The target is a DUF1918 domain-containing protein from Halobacteria.

Target sequence: MAEFSTGDTVRIDIPDETDPDHDSYHGGHGRIIDVVKGEITTITGEQIEEPRYRIRLSDGEELELPAHAIRPPIQ

Starting antibody Fv, numbered sequentially along each chain: VH: QVQLVQSGAEVKKPGASVKVSCKASGYSSTFYYMHWVRQAPGQGLEWMGETFFADGGTTYNEKFKGKATMTRDTSTSTAYMELSSLRSEDTAVYYCTIEIAGDIPFDYWGQGTLVTVSS VL: DIVMTQTPLSLSVTPGQPASISCRSSQSLLLSDGSSLLEWYLQKPGQSPKLLIYKASNRFSGVPDRFSGSGSGTGFTLKISRVEAEDVGVYYCFQDYKLPFTFGGGTKLEIK

Predicted structure:
């Protein structure tokens, strides 16, 4: 997974069309305003650190996403 | 290096509209925010809103919703702010300022555009 | 809206003497990493504002080291260790933590 920093512009990548956030956010751009520590549990039950990102969208809405839901921007 | 050049001073009558431009040069990406800041004569600074240049997404300070409309043209690297239904209290210098890195805001400013509203 | 309150409204300083300007926010500006989203700008007479300090304590490129910022959360201070004639102008604190972004009311610095 790519690592991002406060101030980075990112693209939201939620490709699962059944995810309720897909229609609202997938393909949109935002700016990372805070990087928060988080953990995920692997399929073997191991906990690993994965950062979560507080992101301000271009319309001012804020949301928090895990690292795997964001990508470098598309021009 | 980044440079912001604004359109010239304007004198308007109450009820008119004005469109201020801000041309950015020296930065090749569209992944930045252009902000607008107002300063009435002898007064402090007020943040009016911002536009994400890549997609045109805009967030307004509620105080200026309905008064200001912020747009941009990526082909000319120019941001615009239109003020409608001008009143004498809209007399101010209007600055554009750029936010390229989100943790270092407003590192470059335009020279300011004086808009004077008088009968 | 986060209200930013600056004190004093103005001050006169003999060249070579220190100056101190305070800013308080009505809400915490603290990020998860312990930094605070508070900036200081200087507007010299007849000029556009210029960035001095970002994230409460970081000097922007080219800013003399006589300027320093401190504080966290809701209380912040800008200090000038030895005031020079070129430091005359109005100083503003600014928060970009929460929309709408807001400036303090300004502090005018003059030379005695």
């Amino acid at each position: 997974m790519a690592e991002f920093s406060t101030g980075d512009t990112v693209r939201i990548d939620i490709p699962d069309e059944t995810d309720p956030d897909h229609d609202s956010y997938h393909g949109g751009h935002g700016r990372i305003i805070d990087v928060v520590k988080g953990e995920i549990t692997t399929i073997t039950g191991e906990q690993i650190e994965e950062p979560r990102y507080r992101i301000r969208l271009s319309d001012g809405e804020e949301l928090e996403l895990p690292a795997h839901a964001i990508r470098p921007p598309i021009q | 290096q980044v440079q912001l050049v604004q359109s010239g001073a304007e004198v308007k009558k109450p009820g008119a509209s004005v469109k201020v431009s801000c041309k950015a040069s020296g930065y090749s990406s569209t992944f930045y925010y252009m902000h607008w800041v107002r300063q009435a004569p002898g007064q402090g600074l007020e943040w009016m809103g911002e536009t994400f240049f890549a997609d045109g997404g805009t967030t307004y300070n509620e105080k200026f919703k309905g008064k200001a409309t912020m747009t941009r043209d990526t082909s000319t690297s120019t941001a615009y702010m239109e003020l409608s239904s001008l009143r004498s209290e809209d007399t101010a210098v209007y600055y554009c300022t750029i936010e390229i890195a989100g943790d270092i805001p407003f590192d470059y400013w335009g020279q300011g555009t004086l808009v004077t509203v008088s009968s | 809206d986060i209200v930013m309150t600056q004190t004093p409204l103005s001050l006169s300083v003999t060249p070579g003497q220190p100056a101190s300007i305070s800013c308080r926010s009505s809400q915490s500006l603290l990020l998860s990493d312990g930094s605070s989203l508070l900036e200081w700008y200087l507007q010299k007479p007849g000029q556009s504002p210029k960035l001095l300090i970002y994230k409460a304590s970081n000097r922007f490129s080219g800013v003399p080291d006589r300027f320093s910022g401190s504080g966290s959360g809701t209380g912040f201070t800008l200090k000038i260790s030895r005031v020079e004639a070129e430091d005359v102008g109005v100083y503003y604190c600014f928060q970009d933590y929460k929309l709408p972004f807001t400036f303090g009311g300004g502090t005018k610095l003059e030379i005695k």

All structures and outcomes here are computed rather than measured, with each effect judged by comparing the scores of predicted interfaces.

## Round 1

Three heavy-chain swaps go in together: G57I, I100G and D103P. Heavy-chain Gly57 grazes target Ser58, heavy-chain Ile100 has no consistent partner, and heavy-chain Asp103 just reaches target Thr6 and Gly7.

Predicted affinity falls, so the starting design remains the running best. The variant cannot be placed reliably on the target. A flexible glycine and a rigid proline may reshape CDR-H3, but no single swap can be blamed.

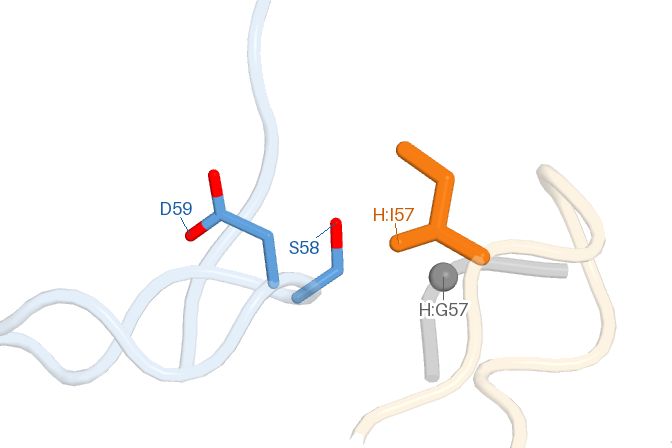
Heavy-chain G57I beside target Ser58 and Asp59, with the old side chain gray, the new one orange and target residues blue. Only one of the repeated predictions is pictured each time, with dashes for its possible hydrogen bonds; only those that persist from model to model count as bonds in the text.

## Round 2

Heavy-chain I100L changes a CDR-H3 isoleucine that makes no lasting contact with the target.

Predicted affinity is about level, and the swap is not kept. The new leucine's backbone hydrogen-bonds to target Arg31, while a backbone hydrogen bond between heavy-chain Thr58 and target Ser58 disappears. The gain and loss may cancel.

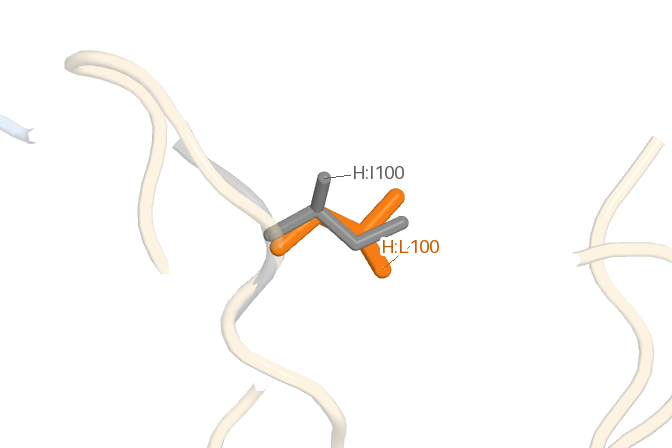
Heavy-chain I100L, with no target residue near enough to draw.

## Round 3

In CDR-H1, heavy-chain F31L replaces a ring that rests against target Pro73, Ile74 and Gln75.

The variant is comparable by the score, so phenylalanine stays. Leucine still reaches target Pro73 and Gln75 but loses Ile74. A smaller hydrophobic side chain apparently covers enough of this surface to do a similar job.

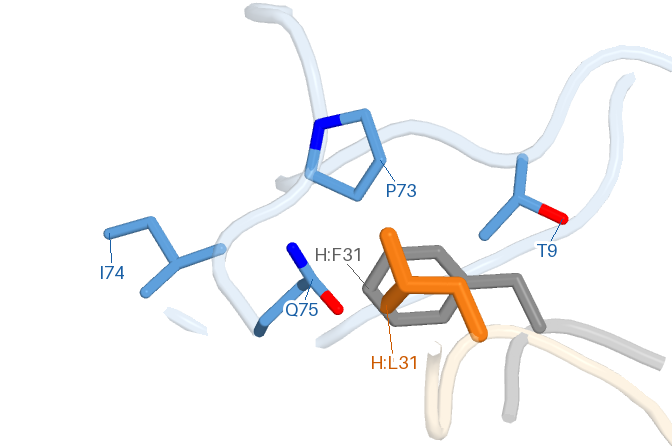
Heavy-chain F31L with target Thr9, Pro73, Ile74 and Gln75.

## Round 4

Heavy-chain Y32W enlarges the next CDR-H1 residue, a tyrosine with no regular target partner.

Predicted affinity hardly moves, and the running best stands. Tryptophan finds no lasting contact either, which suggests that extra aromatic surface goes unused here.

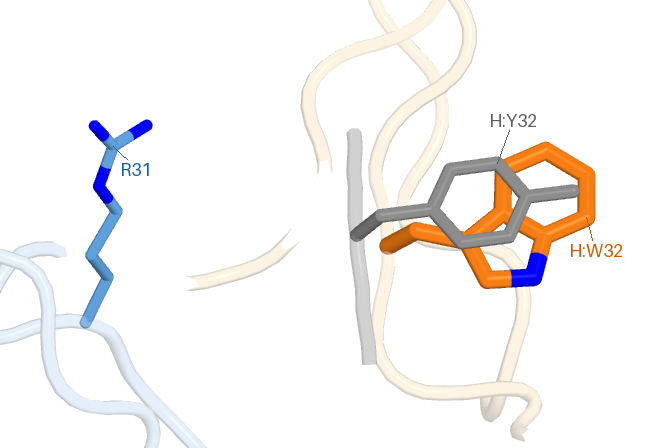
Heavy-chain Y32W shown with target Arg31.

## Round 5

Light-chain L99G removes a CDR-L3 side chain that lies against target Arg56 and Gly60.

The result is inferior by the score and is dropped. No dependable binding geometry emerges, so the new contacts are unknown. Glycine probably leaves a gap where leucine covered the target, and it may also loosen the loop.

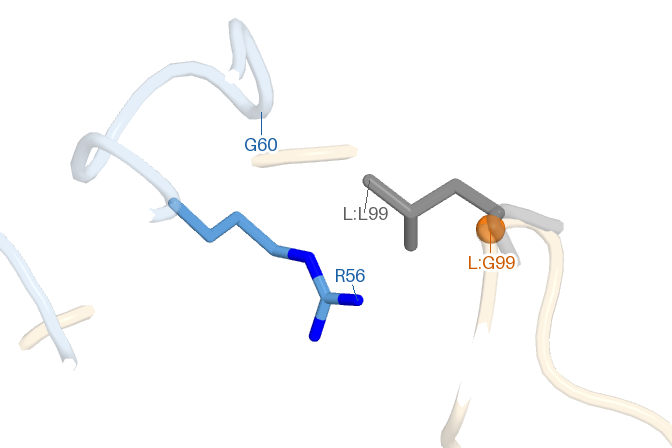
Light-chain L99G beside target Arg56 and Gly60.

## Round 6

Light-chain L31F puts an aromatic ring in CDR-L1, where leucine sits against target Asp34.

Predicted affinity falls sharply, and leucine is retained. The modelled complex is too uncertain to read contacts from. The rigid, larger ring may not fit, and could disturb the hydrogen bonds that neighboring light-chain Ser32 makes to the same aspartate.

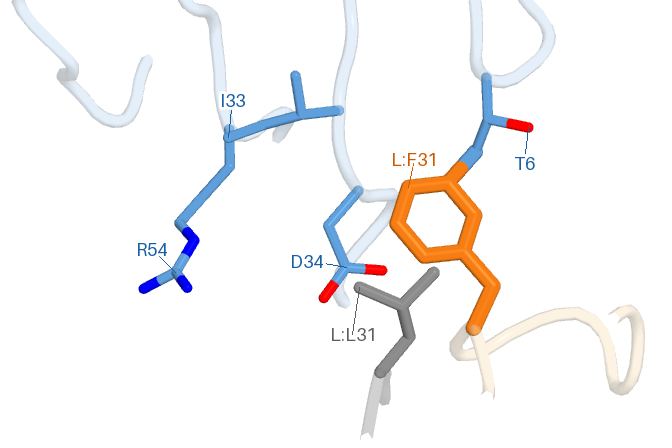
Light-chain L31F among target Thr6, Ile33, Asp34 and Arg54.

## Round 7

This round combines heavy-chain F31Y, Y33W and A101D. Beforehand, heavy-chain Phe31 covers target Pro73, Ile74 and Gln75, heavy-chain Tyr33 leans on target Arg31, and heavy-chain Ala101 has no stable contact.

Predicted affinity rises greatly, and all three swaps enter the running best. The new tyrosine meets target His29 and Pro73 and hydrogen-bonds to the backbone of Ile74. The tryptophan spans target Thr9, Gly30 and Arg31, while the aspartate only brushes Gly7 and Arg31. Target Thr6 also gains hydrogen bonds from light-chain Lys55 and heavy-chain Asp103, which settles against it.

An added hydroxyl, a broader ring and a better-placed CDR-H3 could all contribute, so the credit belongs to the set.

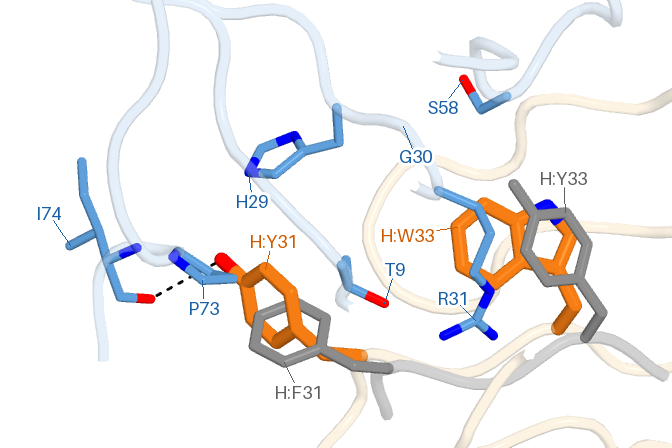
Heavy-chain F31Y and Y33W with target residues including Thr9, His29, Arg31, Pro73 and Ile74.

## Round 8

Heavy-chain E99R and I100L are joined by light-chain Y97H. Heavy-chain Glu99 lies along target Arg31 and forms a salt bridge with it, and both it and heavy-chain Ile100 hydrogen-bond to that arginine through their backbones. The backbone of light-chain Tyr97 bonds to target Arg56.

By the score this combination is inferior, and it is discarded. The histidine preserves its backbone bond. The new arginine still touches target Arg31, but without the salt bridge, and the leucine has no lasting contact. Heavy-chain Asp103 lets go of target Thr6, although new hydrogen bonds form at target Thr9. Putting two positive charges together is a plausible cost, but it is not isolated here.

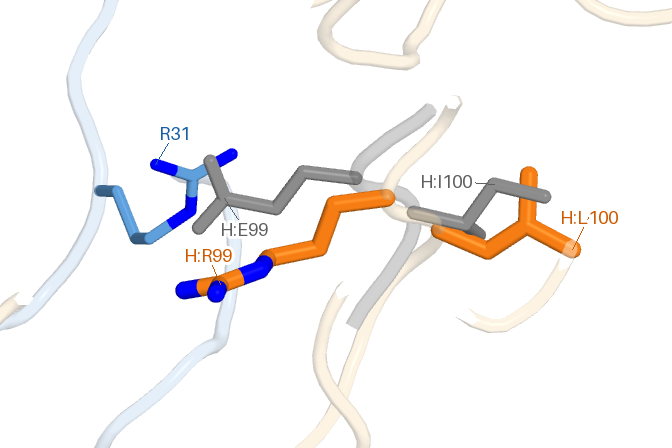
Heavy-chain E99R and I100L with target Arg31.

## Round 9

Heavy-chain G102L adds a side chain to a CDR-H3 glycine that shares a backbone-to-backbone hydrogen bond with target Gly7.

Predicted affinity falls, so glycine stays. Leucine contacts target Arg31 and Ile33, but the Gly7 bond is gone, as is one from heavy-chain Thr59 to the backbone of target Ser58. Gains at target Ile74 and Arg56 do not compensate. Glycine probably allows a close backbone approach that leucine prevents.

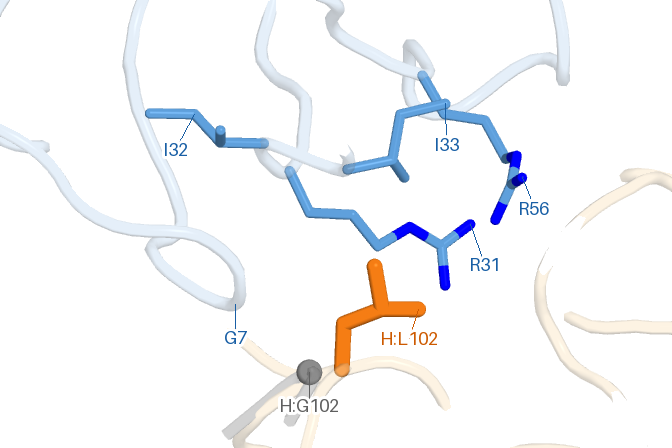
Heavy-chain G102L with target Gly7, Arg31, Ile32, Ile33 and Arg56.

## Round 10

Heavy-chain G57I now appears alone, at the CDR-H2 glycine that skims target Ser58.

There is little change in predicted affinity, and the swap is left out. Isoleucine rests on target Ser58 and Asp59, while heavy-chain Thr59 loses its packing against target Gly60, perhaps an even trade. This points toward the CDR-H3 swaps as the trouble in round 1, though the background has since changed.

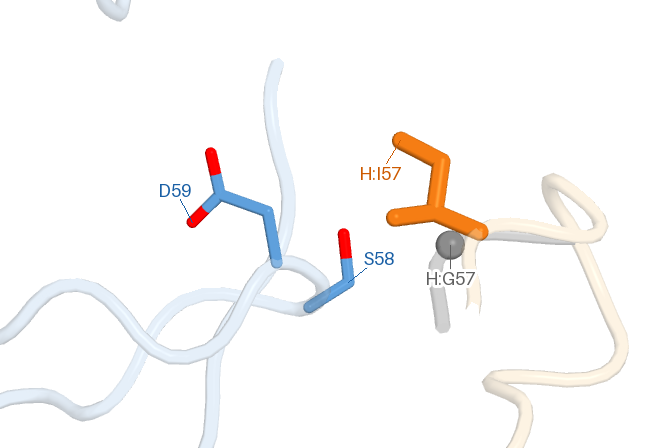
Heavy-chain G57I next to target Ser58 and Asp59.

## Round 11

Heavy-chain A54F places a large ring in CDR-H2, where alanine has no persistent target contact.

The variant is superior by the score and becomes the running best. Phenylalanine reaches target His29, and heavy-chain Tyr31 gains close contact with target Ile74. Histidine's flat ring is a good partner for an aromatic side chain, so covering more of it likely explains the gain.

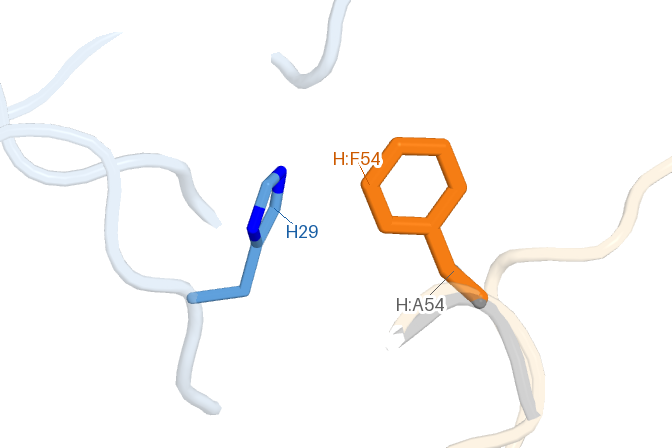
Heavy-chain A54F with target His29.

## Round 12

The swaps are heavy-chain Y31F, W33F and D55E. The tyrosine touches target His29, Pro73 and Ile74 and hydrogen-bonds to the Ile74 backbone. The tryptophan currently covers target Gly30, Arg31 and Ser58, and the aspartate hydrogen-bonds to that serine.

Together they lower predicted affinity, and none is kept. Heavy-chain Phe31 contacts target Pro73 through Gln75 without the hydrogen bond, heavy-chain Phe33 retains only target Arg31, and heavy-chain Glu55 switches its bond to target His29. The losses fit the idea that the hydroxyl and broad ring matter, but the longer acid may share the blame.

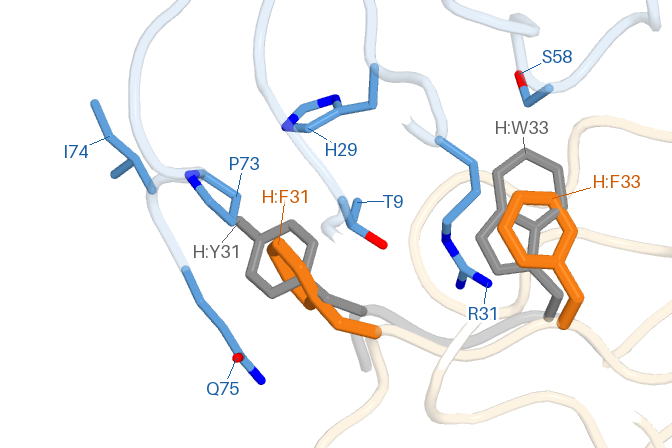
Heavy-chain Y31F and W33F with target residues including His29, Arg31, Ser58, Pro73 and Ile74.

## Round 13

Light-chain F101L trims a CDR-L3 residue that presses against target Arg56.

The two designs are roughly tied by the score, leaving the running best unchanged. Leucine makes only glancing contact with the arginine, so the ring's packing seems to contribute little.

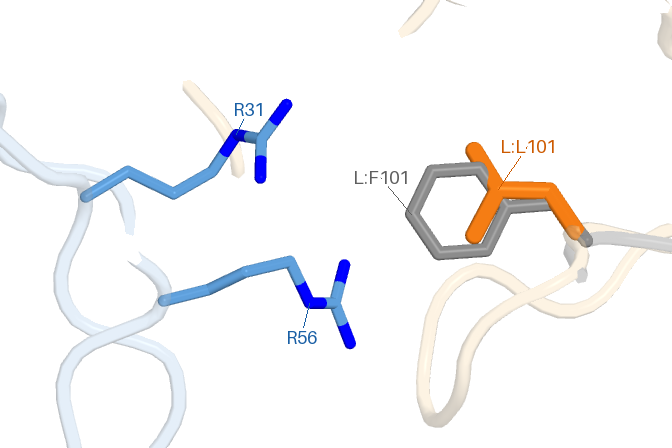
Light-chain F101L with target Arg31 and Arg56.

## Round 14

Heavy-chain F54V comes with light-chain L31F and L99R. Heavy-chain Phe54 contacts target His29, light-chain Leu31 meets target Asp34, and light-chain Leu99 covers target Arg56 and Gly60.

The variant is far inferior by the score and is set aside. It has no trustworthy placement on the target. Light-chain L31F caused a large drop alone and may be enough to explain this one. Valine could also fall short of target His29, and the new arginine could repel target Arg56, but neither is tested separately.

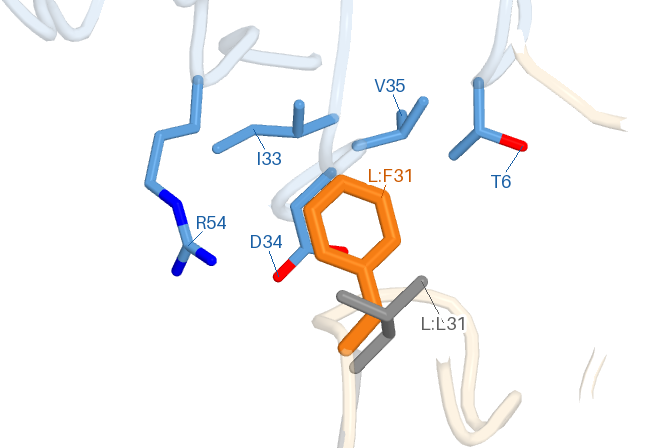
Light-chain L31F, with the variant overlaid on the earlier design's pose, near target Thr6, Ile33, Asp34, Val35 and Arg54.

## Round 15

Heavy-chain I100L is tried alone on the present running best, where the isoleucine lightly touches target Gly7 and Thr9.

This time predicted affinity falls, and isoleucine stays. Leucine holds no regular contact, and heavy-chain Asp103 loses its hydrogen bond and packing with target Thr6. Heavy-chain Trp33 and Asp101 gain hydrogen bonds to target Thr9, but that aspartate also comes near the like charge of target Asp8.

The altered branching probably shifts CDR-H3. In round 2 there was no Thr6 bond to lose and no heavy-chain Asp101 to be repelled, which may explain why the same swap was tolerated.

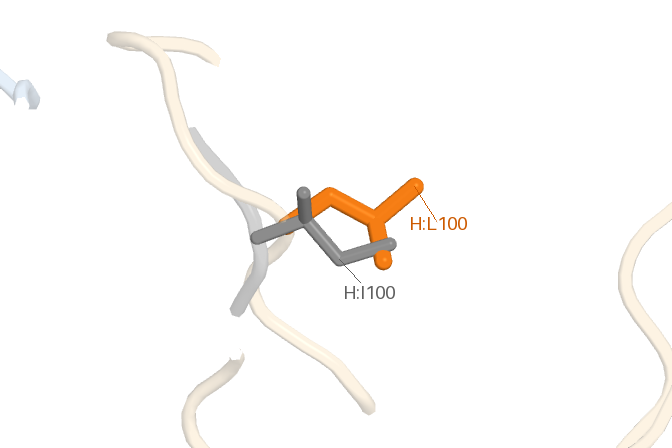
Heavy-chain I100L, with no target residue within drawing range.

## Round 16

Heavy-chain T59V exchanges a hydroxyl for a methyl in CDR-H2. The threonine hydrogen-bonds to the backbone of target Ser58, Asp59 and Gly60, and also rests against that glycine.

Predicted affinity rises, making this the running best. Valine sits against target Asp59 and gives up those hydrogen bonds, so the contacts do not readily explain the gain. One possibility is that the bonds never repaid the cost of stripping water from the hydroxyl.

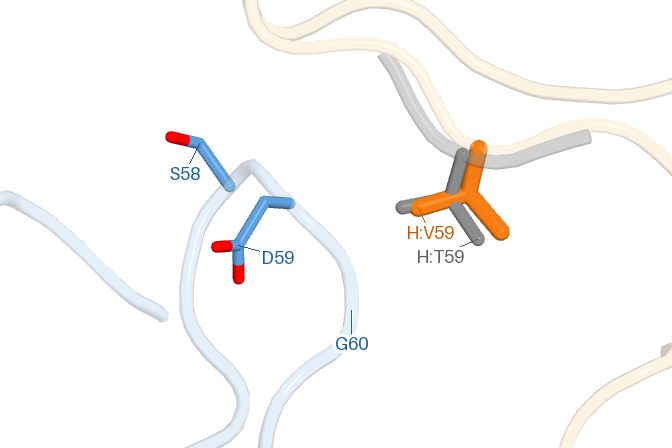
Heavy-chain T59V alongside target Ser58, Asp59 and Gly60.

## Round 17

Heavy-chain G57I, E99A and I100L are combined. The glycine grazes target Ser58, the glutamate lies against target Arg31 in a salt bridge, and the isoleucine brushes target Gly7 and Thr9.

The trio is inferior by the score and is not carried forward. Heavy-chain Ile57 contacts target Ser58 and Asp59, and the leucine's backbone bonds to target Arg31. Alanine scarcely reaches that arginine, which loses its salt bridges from both heavy-chain Glu99 and Glu50. The changes around target Thr6 and Asp8 seen in round 15 recur, so either I100L or the missing charge pairs could be responsible.

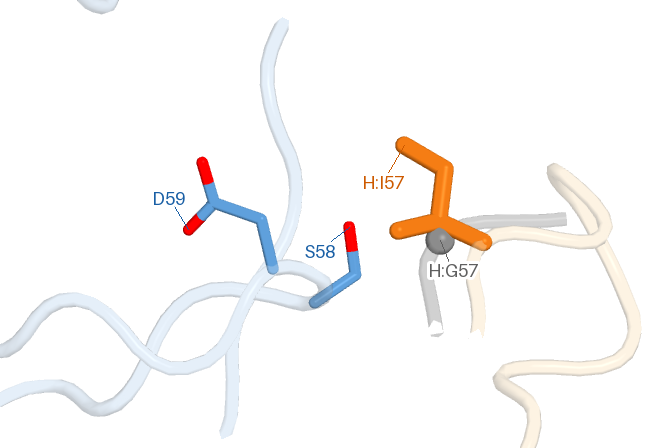
Heavy-chain G57I shown with target Ser58 and Asp59.

## The overall best

The round 16 design is the overall best, far superior to the start by the score and with a confidently predicted interface. It carries heavy-chain F31Y, Y33W, A54F, T59V and A101D.

Final sequence: VH: QVQLVQSGAEVKKPGASVKVSCKASGYSSTYYWMHWVRQAPGQGLEWMGETFFFDGGTVYNEKFKGKATMTRDTSTSTAYMELSSLRSEDTAVYYCTIEIDGDIPFDYWGQGTLVTVSS VL: DIVMTQTPLSLSVTPGQPASISCRSSQSLLLSDGSSLLEWYLQKPGQSPKLLIYKASNRFSGVPDRFSGSGSGTGFTLKISRVEAEDVGVYYCFQDYKLPFTFGGGTKLEIK

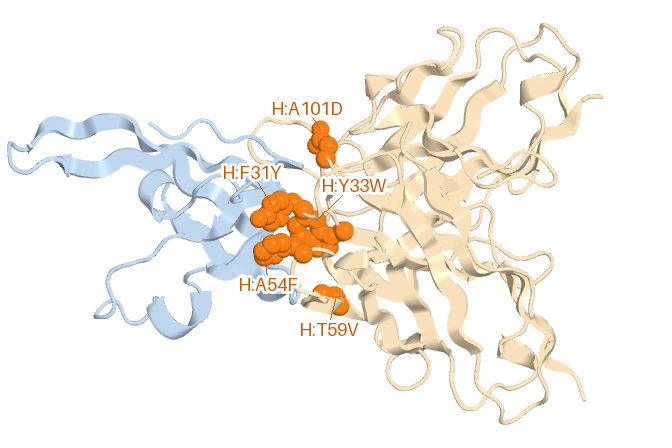
The whole final complex, with the target pale blue, the binder pale orange and side chains that differ from the start as orange spheres.

Against this target, the predictions favor aromatic coverage from the heavy chain: Tyr31 over target His29, Pro73 and Ile74, Trp33 across target Thr9, Gly30 and Arg31, and Phe52 and Phe54 around target His29. Of these, only heavy-chain Phe54 shows a benefit in isolation. They also appear to favor acids at heavy-chain 50 and 99 facing target Arg31. Along target Ser58 and Asp59, heavy-chain Asp55 supplies a hydrogen bond, and valine is preferred to threonine at heavy-chain 59.

In CDR-H3, the favored arrangement keeps heavy-chain Ile100 and Gly102, with the glycine bonded to target Gly7 and heavy-chain Asp103 to target Thr6. Light-chain Leu31 and Ser32 meet target Asp34, and light-chain Leu99 provides hydrophobic cover for target Arg56 and Gly60.

Extra bulk at heavy-chain 32 or 57 brings no predicted benefit. The predictions argue against leucine at heavy-chain 100 or 102 in this loop arrangement, glycine at light-chain 99 and, most strongly, phenylalanine at light-chain 31.